Side-chain replacements in a minibinder against a Coriobacteriia nucleotidyltransferase family protein

The starting design is a 90-residue minibinder that lays two helices and an N-terminal loop against a nucleotidyltransferase family protein from Coriobacteriia, shown here as what may be a single domain. All structures and effects described are computed, and none rests on a binding measurement.

Target sequence: MCVDRPFDQCHRVYPTQQRKVRELIDDIARDDAVESIAVFGSSVTERCHRGSDVDVYVEMASDRNPVTEAHDFLFDLWTNYTADGGLKAEIARTGVTVYGKRSDALR

Starting design: NPPRYEFKSLEEVLDFMELVKGFIDVYLEEAKKGIKDPQIKEDISRHSKMFIEEIDDFLENQAAEMPEEIVEEMKEFREQLIEILELLKQ

The predicted pose of the binder on its target:
Amino acid sequence: MCVDRPFDQCHRVYPTQQRKVRELIDDIARDDAVESIAVFGSSVTERCHRGSDVDVYVEMASDRNPVTEAHDFLFDLWTNYTADGGLKAEIARTGVTVYGKRSDALR
Amino acid sequence: NPPRYEFKSLEEVLDFMELVKGFIDVYLEEAKKGIKDPQIKEDISRHSKMFIEEIDDFLENQAAEMPEEIVEEMKEFREQLIEILELLKQ
Repeated sequence: MCVDRPFDQCHRVYPTQQRKVRELIDDIARDDAVESIAVFGSSVTERCHRGSDVDVYVEMASDRNPVTEAHDFLFDLWTNYTADGGLKAEIARTGVTVYGKRSDALR
Repeated sequence: NPPRYEFKSLEEVLDFMELVKGFIDVYLEEAKKGIKDPQIKEDISRHSKMFIEEIDDFLENQAAEMPEEIVEEMKEFREQLIEILELLKQ
């Protein structure tokens, strides 16, 4: 259902953003402390356009930021340790989980 | 005043067109076969409308500065996106 390399719920992300999100998943998920990645903000709304930033929320197993590389697009990264309660509530309502570590592997 | 995002180069136009073509290649045929999942229908409809808006912005504001082949292909994409929307109404 996705245009290129698929990821969880990719059809909910505007296609101009799907490559950006795929690259972020490939980058961020290399960090073993990453439990899940969600996209929120414009990339999952009608307000998105091809130049929109990507807003990501990363659930971390420990209180630190994930390791990230530089990319040719703008993105903002929040974690369960850096996002306040208001933002977490917004993400819970409107966010799209695009990566989750398999629960069998976590046990 | 609301900011307008313009294509900054021919390369950006070509990159966008490749994405639109890939989307059409997948979803035009799926729409002709009949998409059953209501969530997928809604997502594809939304994305088709968003692509049309970006194409309309290009045609109104930047097409005069672009090769004729590019402009004609964008118009063709627009027609195909409208076809997807019409099929999804069924």

The binder's first helix places Phe16, Leu19, Phe23 and Tyr27 against target Met1, Pro15, Thr16 and Arg50. Its second helix runs from Asp43 to Glu54, covering target His11 to Pro15 and the target loop from Glu46 to Arg50. Tyr5 and Phe7, in the binder's own loop, also meet target Arg50. Each variant is compared with the working design, the best so far, which is initially the starting design.

H47W/M50Y renders the binder much less potent at binding the target, by prediction. In the second helix, His47 originally packs on target Val13, Tyr14 and Pro15, and Met50 on target Tyr14, Glu46 and Cys48. The variant has no reliable pose. Two larger rings may crowd the surface around target Tyr14, though their effects cannot be separated.

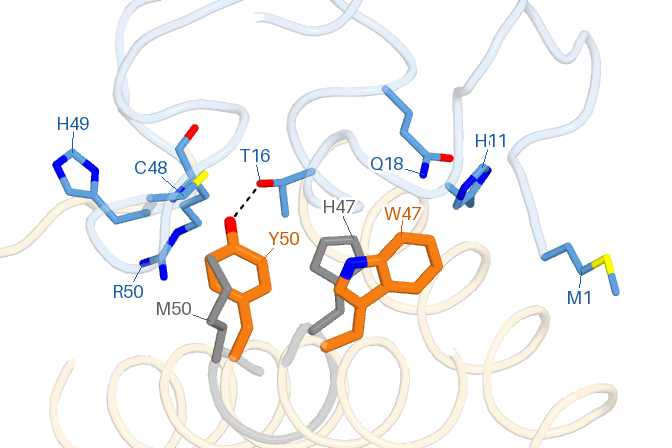
H47W/M50Y is shown with old side chains in gray, new ones in orange and target residues, including His11, Thr16 and Cys48, in blue. Only one of the repeated predictions is pictured each time, with dashes for its possible hydrogen bonds; the text follows the consensus of the predictions, so the two can differ.

For R46F/H47Y, predicted binding is greatly weakened relative to the working design. Binder Arg46 lies against target Glu46, an acidic neighbor that should suit arginine better than phenylalanine, and position 47 again receives a larger ring. The complex cannot be modelled with confidence, so the new contacts are unknown.

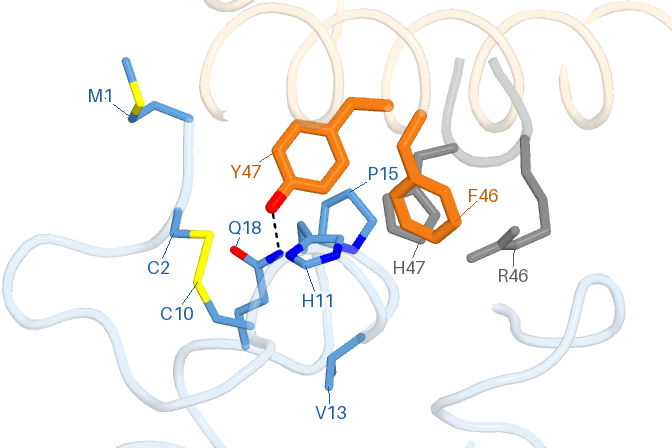
R46F/H47Y is shown with target His11, Val13 and Pro15.

Put simply, I40V/F51V is expected to make the binder stick less tightly. In the second helix, Val40 packs on target His11, which Ile40 only grazed. Phe51 covered both target Tyr14 and Pro15, whereas Val51 reaches only Tyr14. The lost cover over the proline plausibly outweighs the gain.

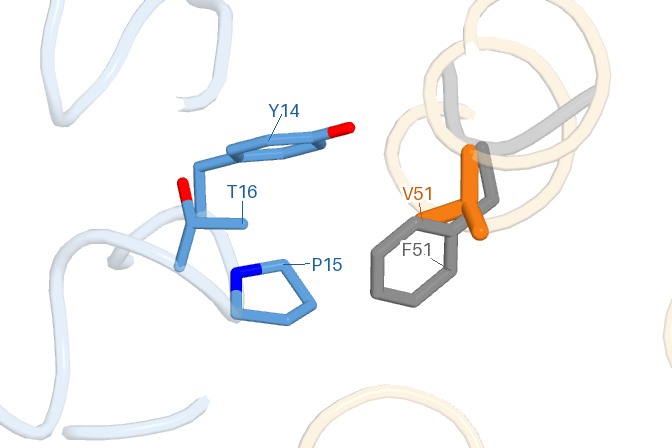
F51V is shown with target Tyr14, Pro15 and Thr16.

G22F/M50R gives a better predicted binder. Gly22, in the first helix, scarcely reached target Val3, while Phe22 packs on target Met1. Binder Arg50 keeps the methionine's contacts with target Tyr14, Glu46 and Cys48. Binder Phe23 moves from target Pro15 to Met1, Leu19 gains target Val3, and Arg46 hydrogen-bonds to the backbone of target Arg12, although Tyr5 and Phe16 stop packing on target Arg50. Added nonpolar contact at the target's N-terminus may explain the gain, but neither replacement is tested alone. Both enter the working design.

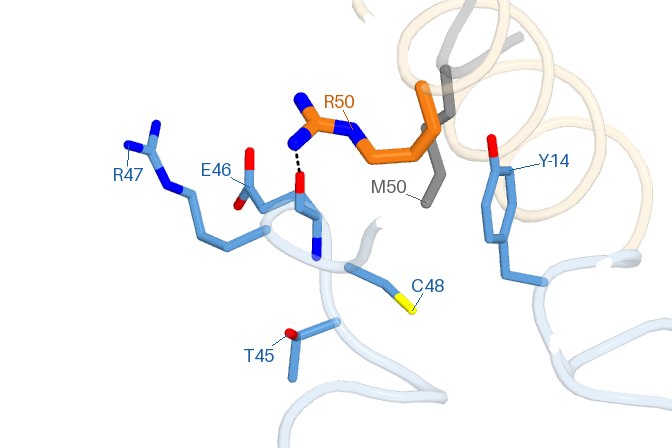
M50R is shown with target Tyr14, Glu46 and Cys48.

The D15E/F51M variant's affinity probably sinks below that of the working design. Binder position 15, in the first helix, has no lasting target contact with either acid. Met51 keeps target Tyr14 and Pro15, but binder Phe23 returns to target Pro15, and both it and Tyr27 stop packing on target Met1. A flexible chain may support this arrangement less well than a phenyl ring.

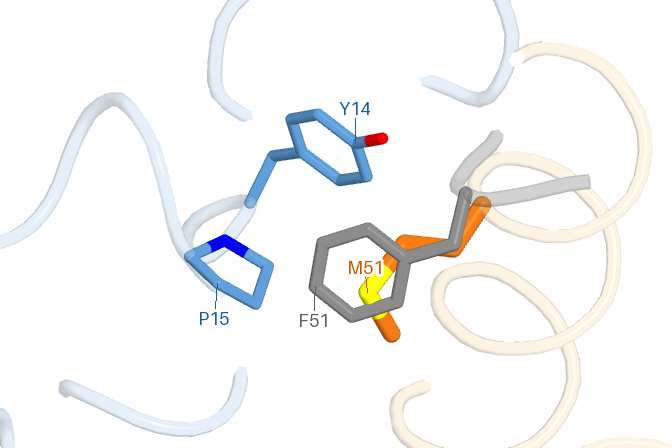
F51M is shown with target Tyr14 and Pro15.

Against the working design, D43Y/H47Y likely loses on binding by a wide margin. Binder Asp43 rests on target Arg12, and His47 in this design adds hydrogen bonds to the backbone of target His11 and Val13. No dependable pose emerges for the variant. Tyrosines remove a complementary charge and the imidazole's bonding geometry, and either loss could matter.

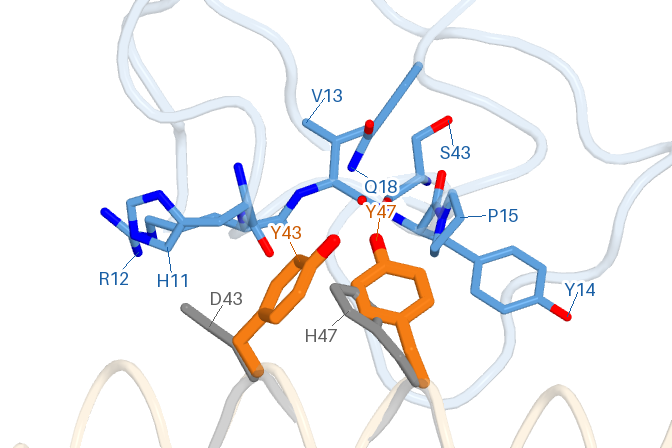
D43Y/H47Y is laid onto the earlier design's pose, beside target His11, Arg12 and Val13.

Y27R/R50V is predicted to render the binder less potent. Binder Tyr27 packed on target Met1 and hydrogen-bonded to its backbone, whereas Arg27 merely brushes target His11. Val50 retains target Tyr14 and Glu46 but falls short of Cys48. The first helix also shifts its contacts, gaining target Cys2 and Pro15 while Phe23 leaves Met1. Lost packing at either replaced site could account for the decline.

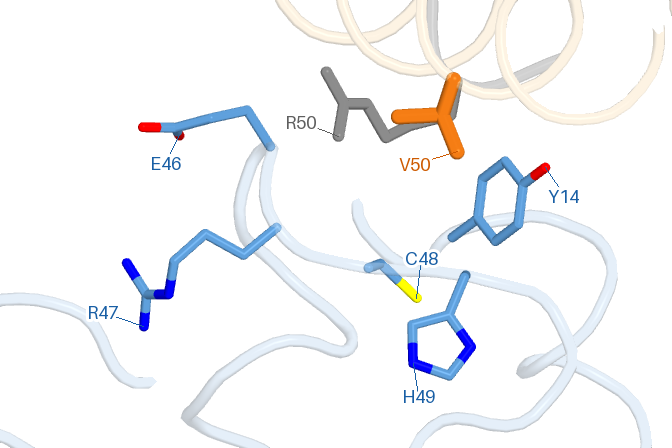
R50V is shown with target Tyr14, Glu46 and Cys48.

For Y27L/H47M, computed binding is much weakened, and the variant has no trustworthy pose. Neither new side chain can reproduce the hydrogen bonds that binder Tyr27 and His47 donate to the target backbone. Methionine is no bulky ring, so crowding alone seems an incomplete account of position 47.

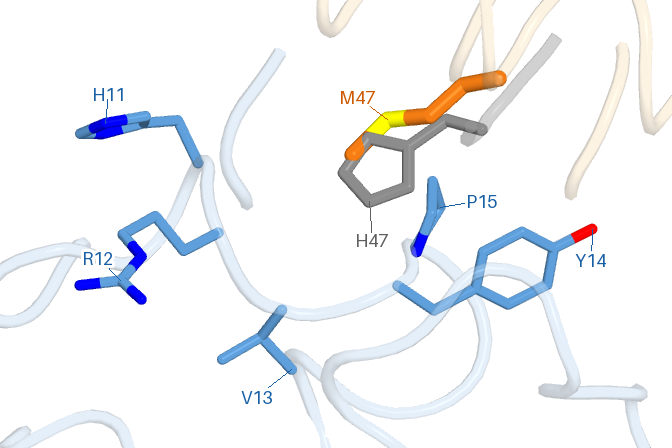
H47M is shown with target His11, Val13, Tyr14 and Pro15.

Y5L/E54D is expected to make the binder stick far less tightly. Leu5 keeps the backbone hydrogen bond to target Arg50 and the packing on Gly51, but loses His49. Binder Glu54, in the second helix, formed a salt bridge with target Arg50, hydrogen-bonded to its backbone and to Tyr14, and packed on both and on His49. Asp54 retains only the Tyr14 bond and the Arg50 packing. The charge is the same, which suggests that glutamate's extra methylene supplies necessary reach.

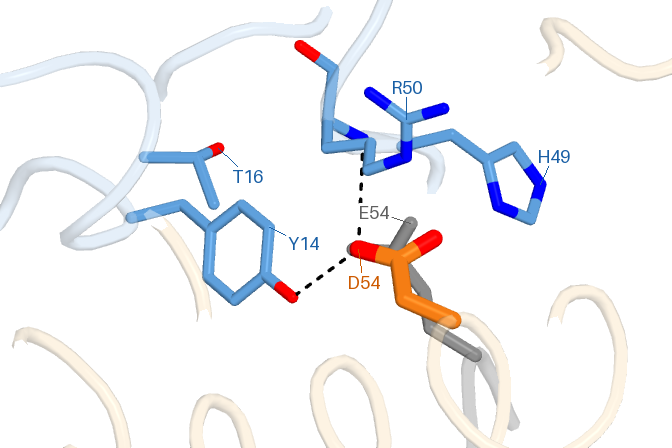
E54D is shown with target Tyr14, His49 and Arg50.

P3T/E54Y gives a far worse predicted binder. Pro3, in the binder's loop, makes a backbone hydrogen bond to target His49, and threonine may loosen that segment. Tyr54 removes the acid that pairs with target Arg50. The variant cannot be placed reliably, a result consistent with a need for glutamate here.

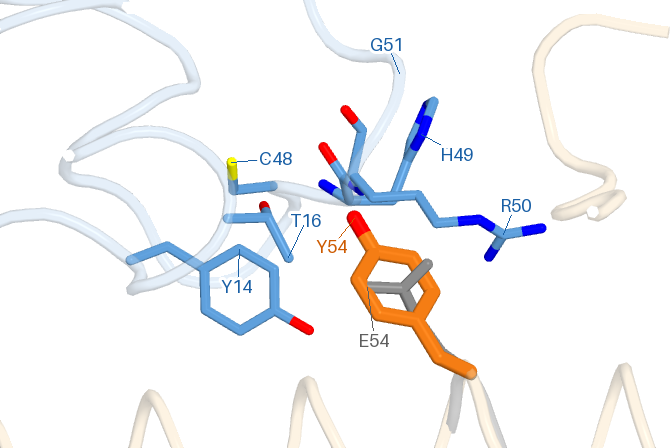
E54Y is laid onto the earlier design's pose, beside target Tyr14, His49 and Arg50.

The Y27H/R46Y variant's affinity probably sinks far below that of the working design. His27 preserves both the packing and the hydrogen bond at target Met1. Binder Arg46 bonded to the backbone of target Arg12 and packed on Thr45 and Glu46, but Tyr46 hardly meets even Glu46. A new salt bridge from binder Glu18 to target Arg19 does not compensate. Position 46 is the likelier cause, although binder Phe16, Leu19 and Phe23 also lose contacts.

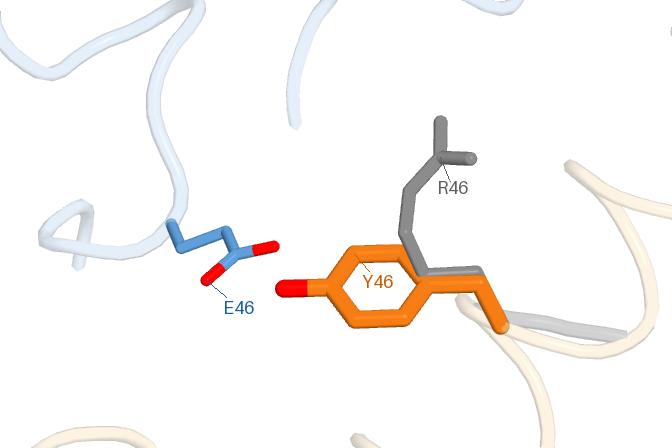
R46Y is shown beside target Glu46, with the old binder laid onto the new pose.

Against the working design, F16L/F22W likely loses heavily on binding. In the first helix, Phe16 packs on target Thr16 and Phe22 on target Met1. Leucine may be too short for the former site or tryptophan too broad for the latter, but without a credible pose there are no contacts to decide the matter.

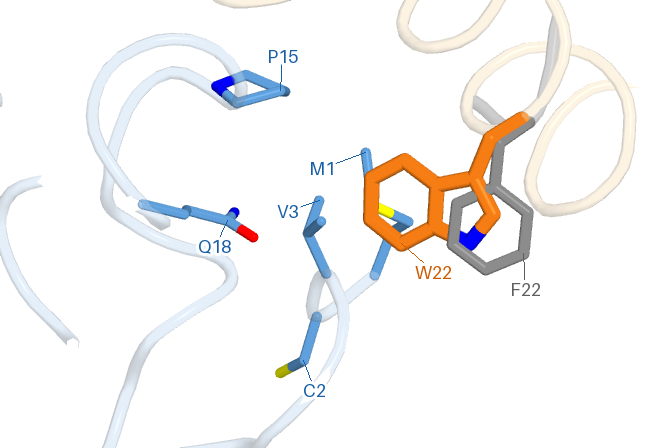
F22W is laid onto the earlier design's pose, beside target Met1, Cys2 and Val3.

K49R/R50L renders the binder much more potent, by prediction. Lys49, in the second helix, had no persistent target contact, whereas Arg49 forms a salt bridge with target Glu46. Leu50 keeps the packing on target Tyr14, Glu46 and Cys48, and binder Tyr5 regains its packing on target Arg50. The pair appears to divide the work, with a nonpolar side chain against the tyrosine and cysteine and a positive charge positioned for the acid. Their separate shares are unknown, and both join the working design.

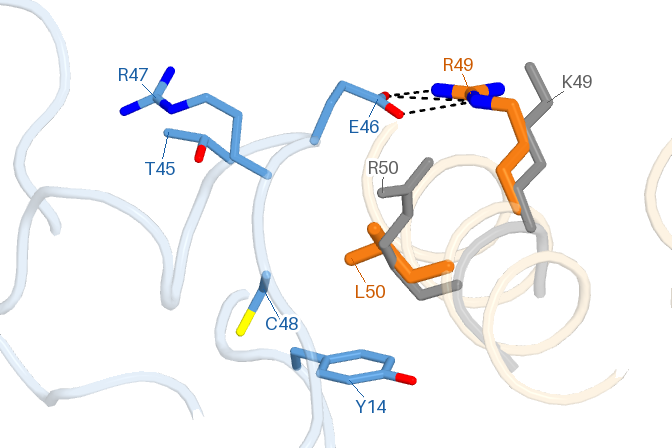
K49R/R50L is shown with target Tyr14, Glu46 and Cys48.

For F22V/L50Y, predicted binding is greatly weakened. Val22 still touches target Met1. Tyr50 leaves target Glu46 and extends to Pro15, Thr16 and His49, hydrogen-bonding to Thr16 and the backbone of target Arg50. The pose shifts, and binder Arg46 loses target Arg12, Thr45 and Glu46. The larger ring seems to make its new contacts at the cost of displacing the helix.

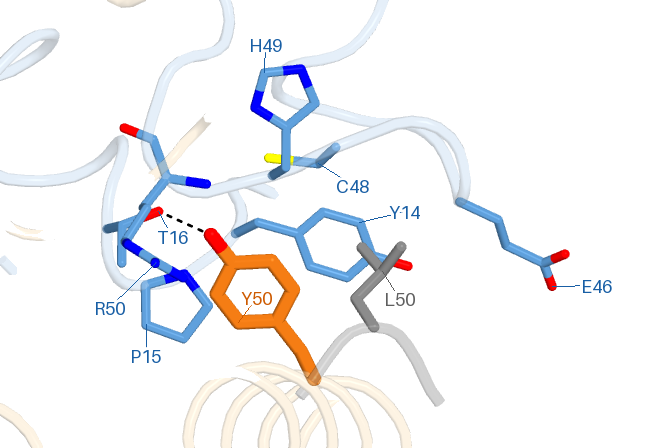
L50Y is shown with target Tyr14, Pro15, Thr16, Glu46 and Arg50.

Put simply, F7Q/L50S is expected to make the binder stick much less tightly. Binder Phe7 lay against target Arg50, and Leu50 covered target Tyr14 and Cys48. Both become polar, and serine is also much shorter. No convincing pose is found, plausibly because packing is lost at both sites.

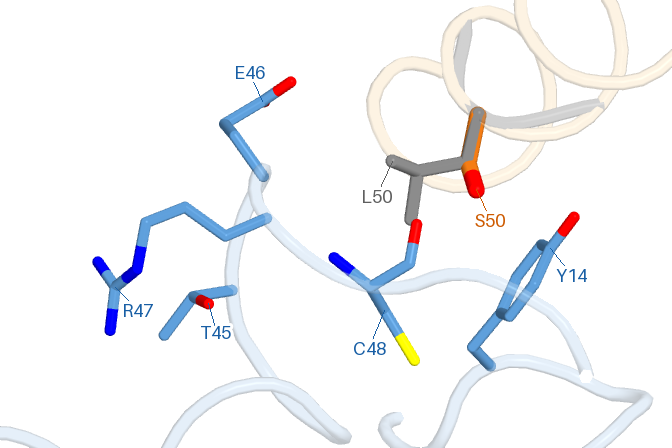
L50S is laid onto the earlier design's pose, beside target Tyr14, Glu46 and Cys48.

Y5I/F51W gives a far worse predicted binder. Ile5 retains the backbone hydrogen bond to target Arg50 but none of the tyrosine's packing. Trp51 leaves target Tyr14 to lie on Pro15 and Thr16, the pose moves, and binder Phe16 loses target Thr16. Together with the valine and methionine variants, this suggests that position 51 is fitted to phenylalanine's size and shape.

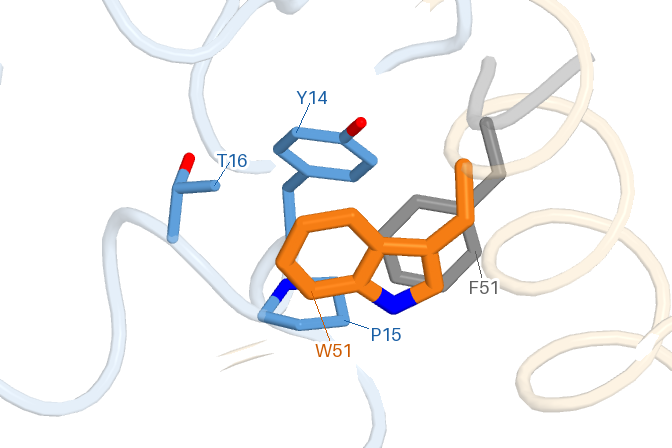
F51W is shown with target Tyr14, Pro15 and Thr16.

The N1E/Y5Q variant's affinity probably stays level with that of the working design. Gln5 keeps the backbone bond to target Arg50 but gives up the packing on target His49, Arg50 and Gly51. Binder Asn1 had no stable contact, whereas Glu1 hydrogen-bonds to target Ser52 and, through the backbone, to Asp53. Binder Pro2 also engages target His49, Ser52 and Asp53. These gains may offset the lost ring, and the working design is kept.

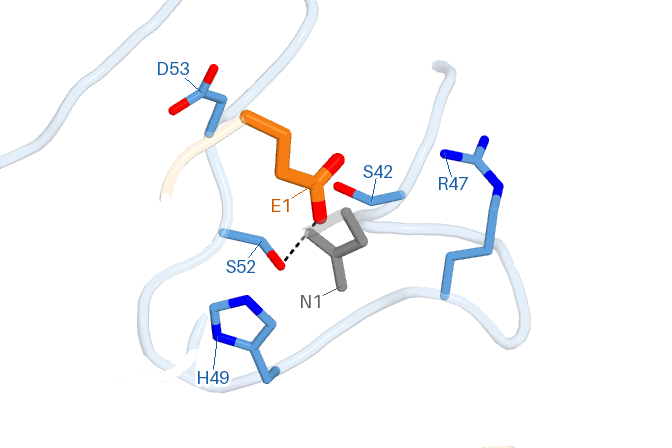
N1E is shown with target His49, Ser52 and Asp53, with the old binder laid onto the new pose.

The best design overall carries G22F/K49R/M50L. It has a confidently modelled interface and is predicted to bind far better than the starting design.

Final design: NPPRYEFKSLEEVLDFMELVKFFIDVYLEEAKKGIKDPQIKEDISRHSRLFIEEIDDFLENQAAEMPEEIVEEMKEFREQLIEILELLKQ

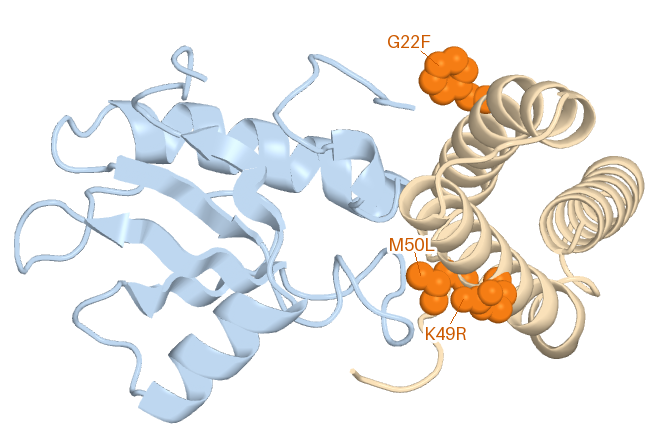
The final complex is shown with the target in pale blue, the binder in pale orange and the side chains that differ from the start as orange spheres.

The predictions favor a closely fitted second helix over target Tyr14 and Pro15, with histidine at binder position 47, a medium-sized nonpolar leucine at 50 and phenylalanine at 51. Around that patch they favor charged side chains of sufficient reach: Glu54 for target Arg50 and Tyr14, Arg49 for target Glu46, and Arg46 for the backbone of target Arg12. On the first helix, the preferred arrangement has Phe22, Phe23 and Tyr27 around target Met1, with Phe16 and Leu19 on target Thr16. The binder's loop appears more adaptable, keeping its backbone bond to target Arg50 with every side chain tried at position 5 that yields a pose.

The predictions argue against replacing His47 or Phe51, putting rings at position 46, using tyrosine or a short side chain at 50, and shortening Glu54 or removing its charge. Because all replacements come in pairs, these preferences are inferences, best supported where several variants at one position agree.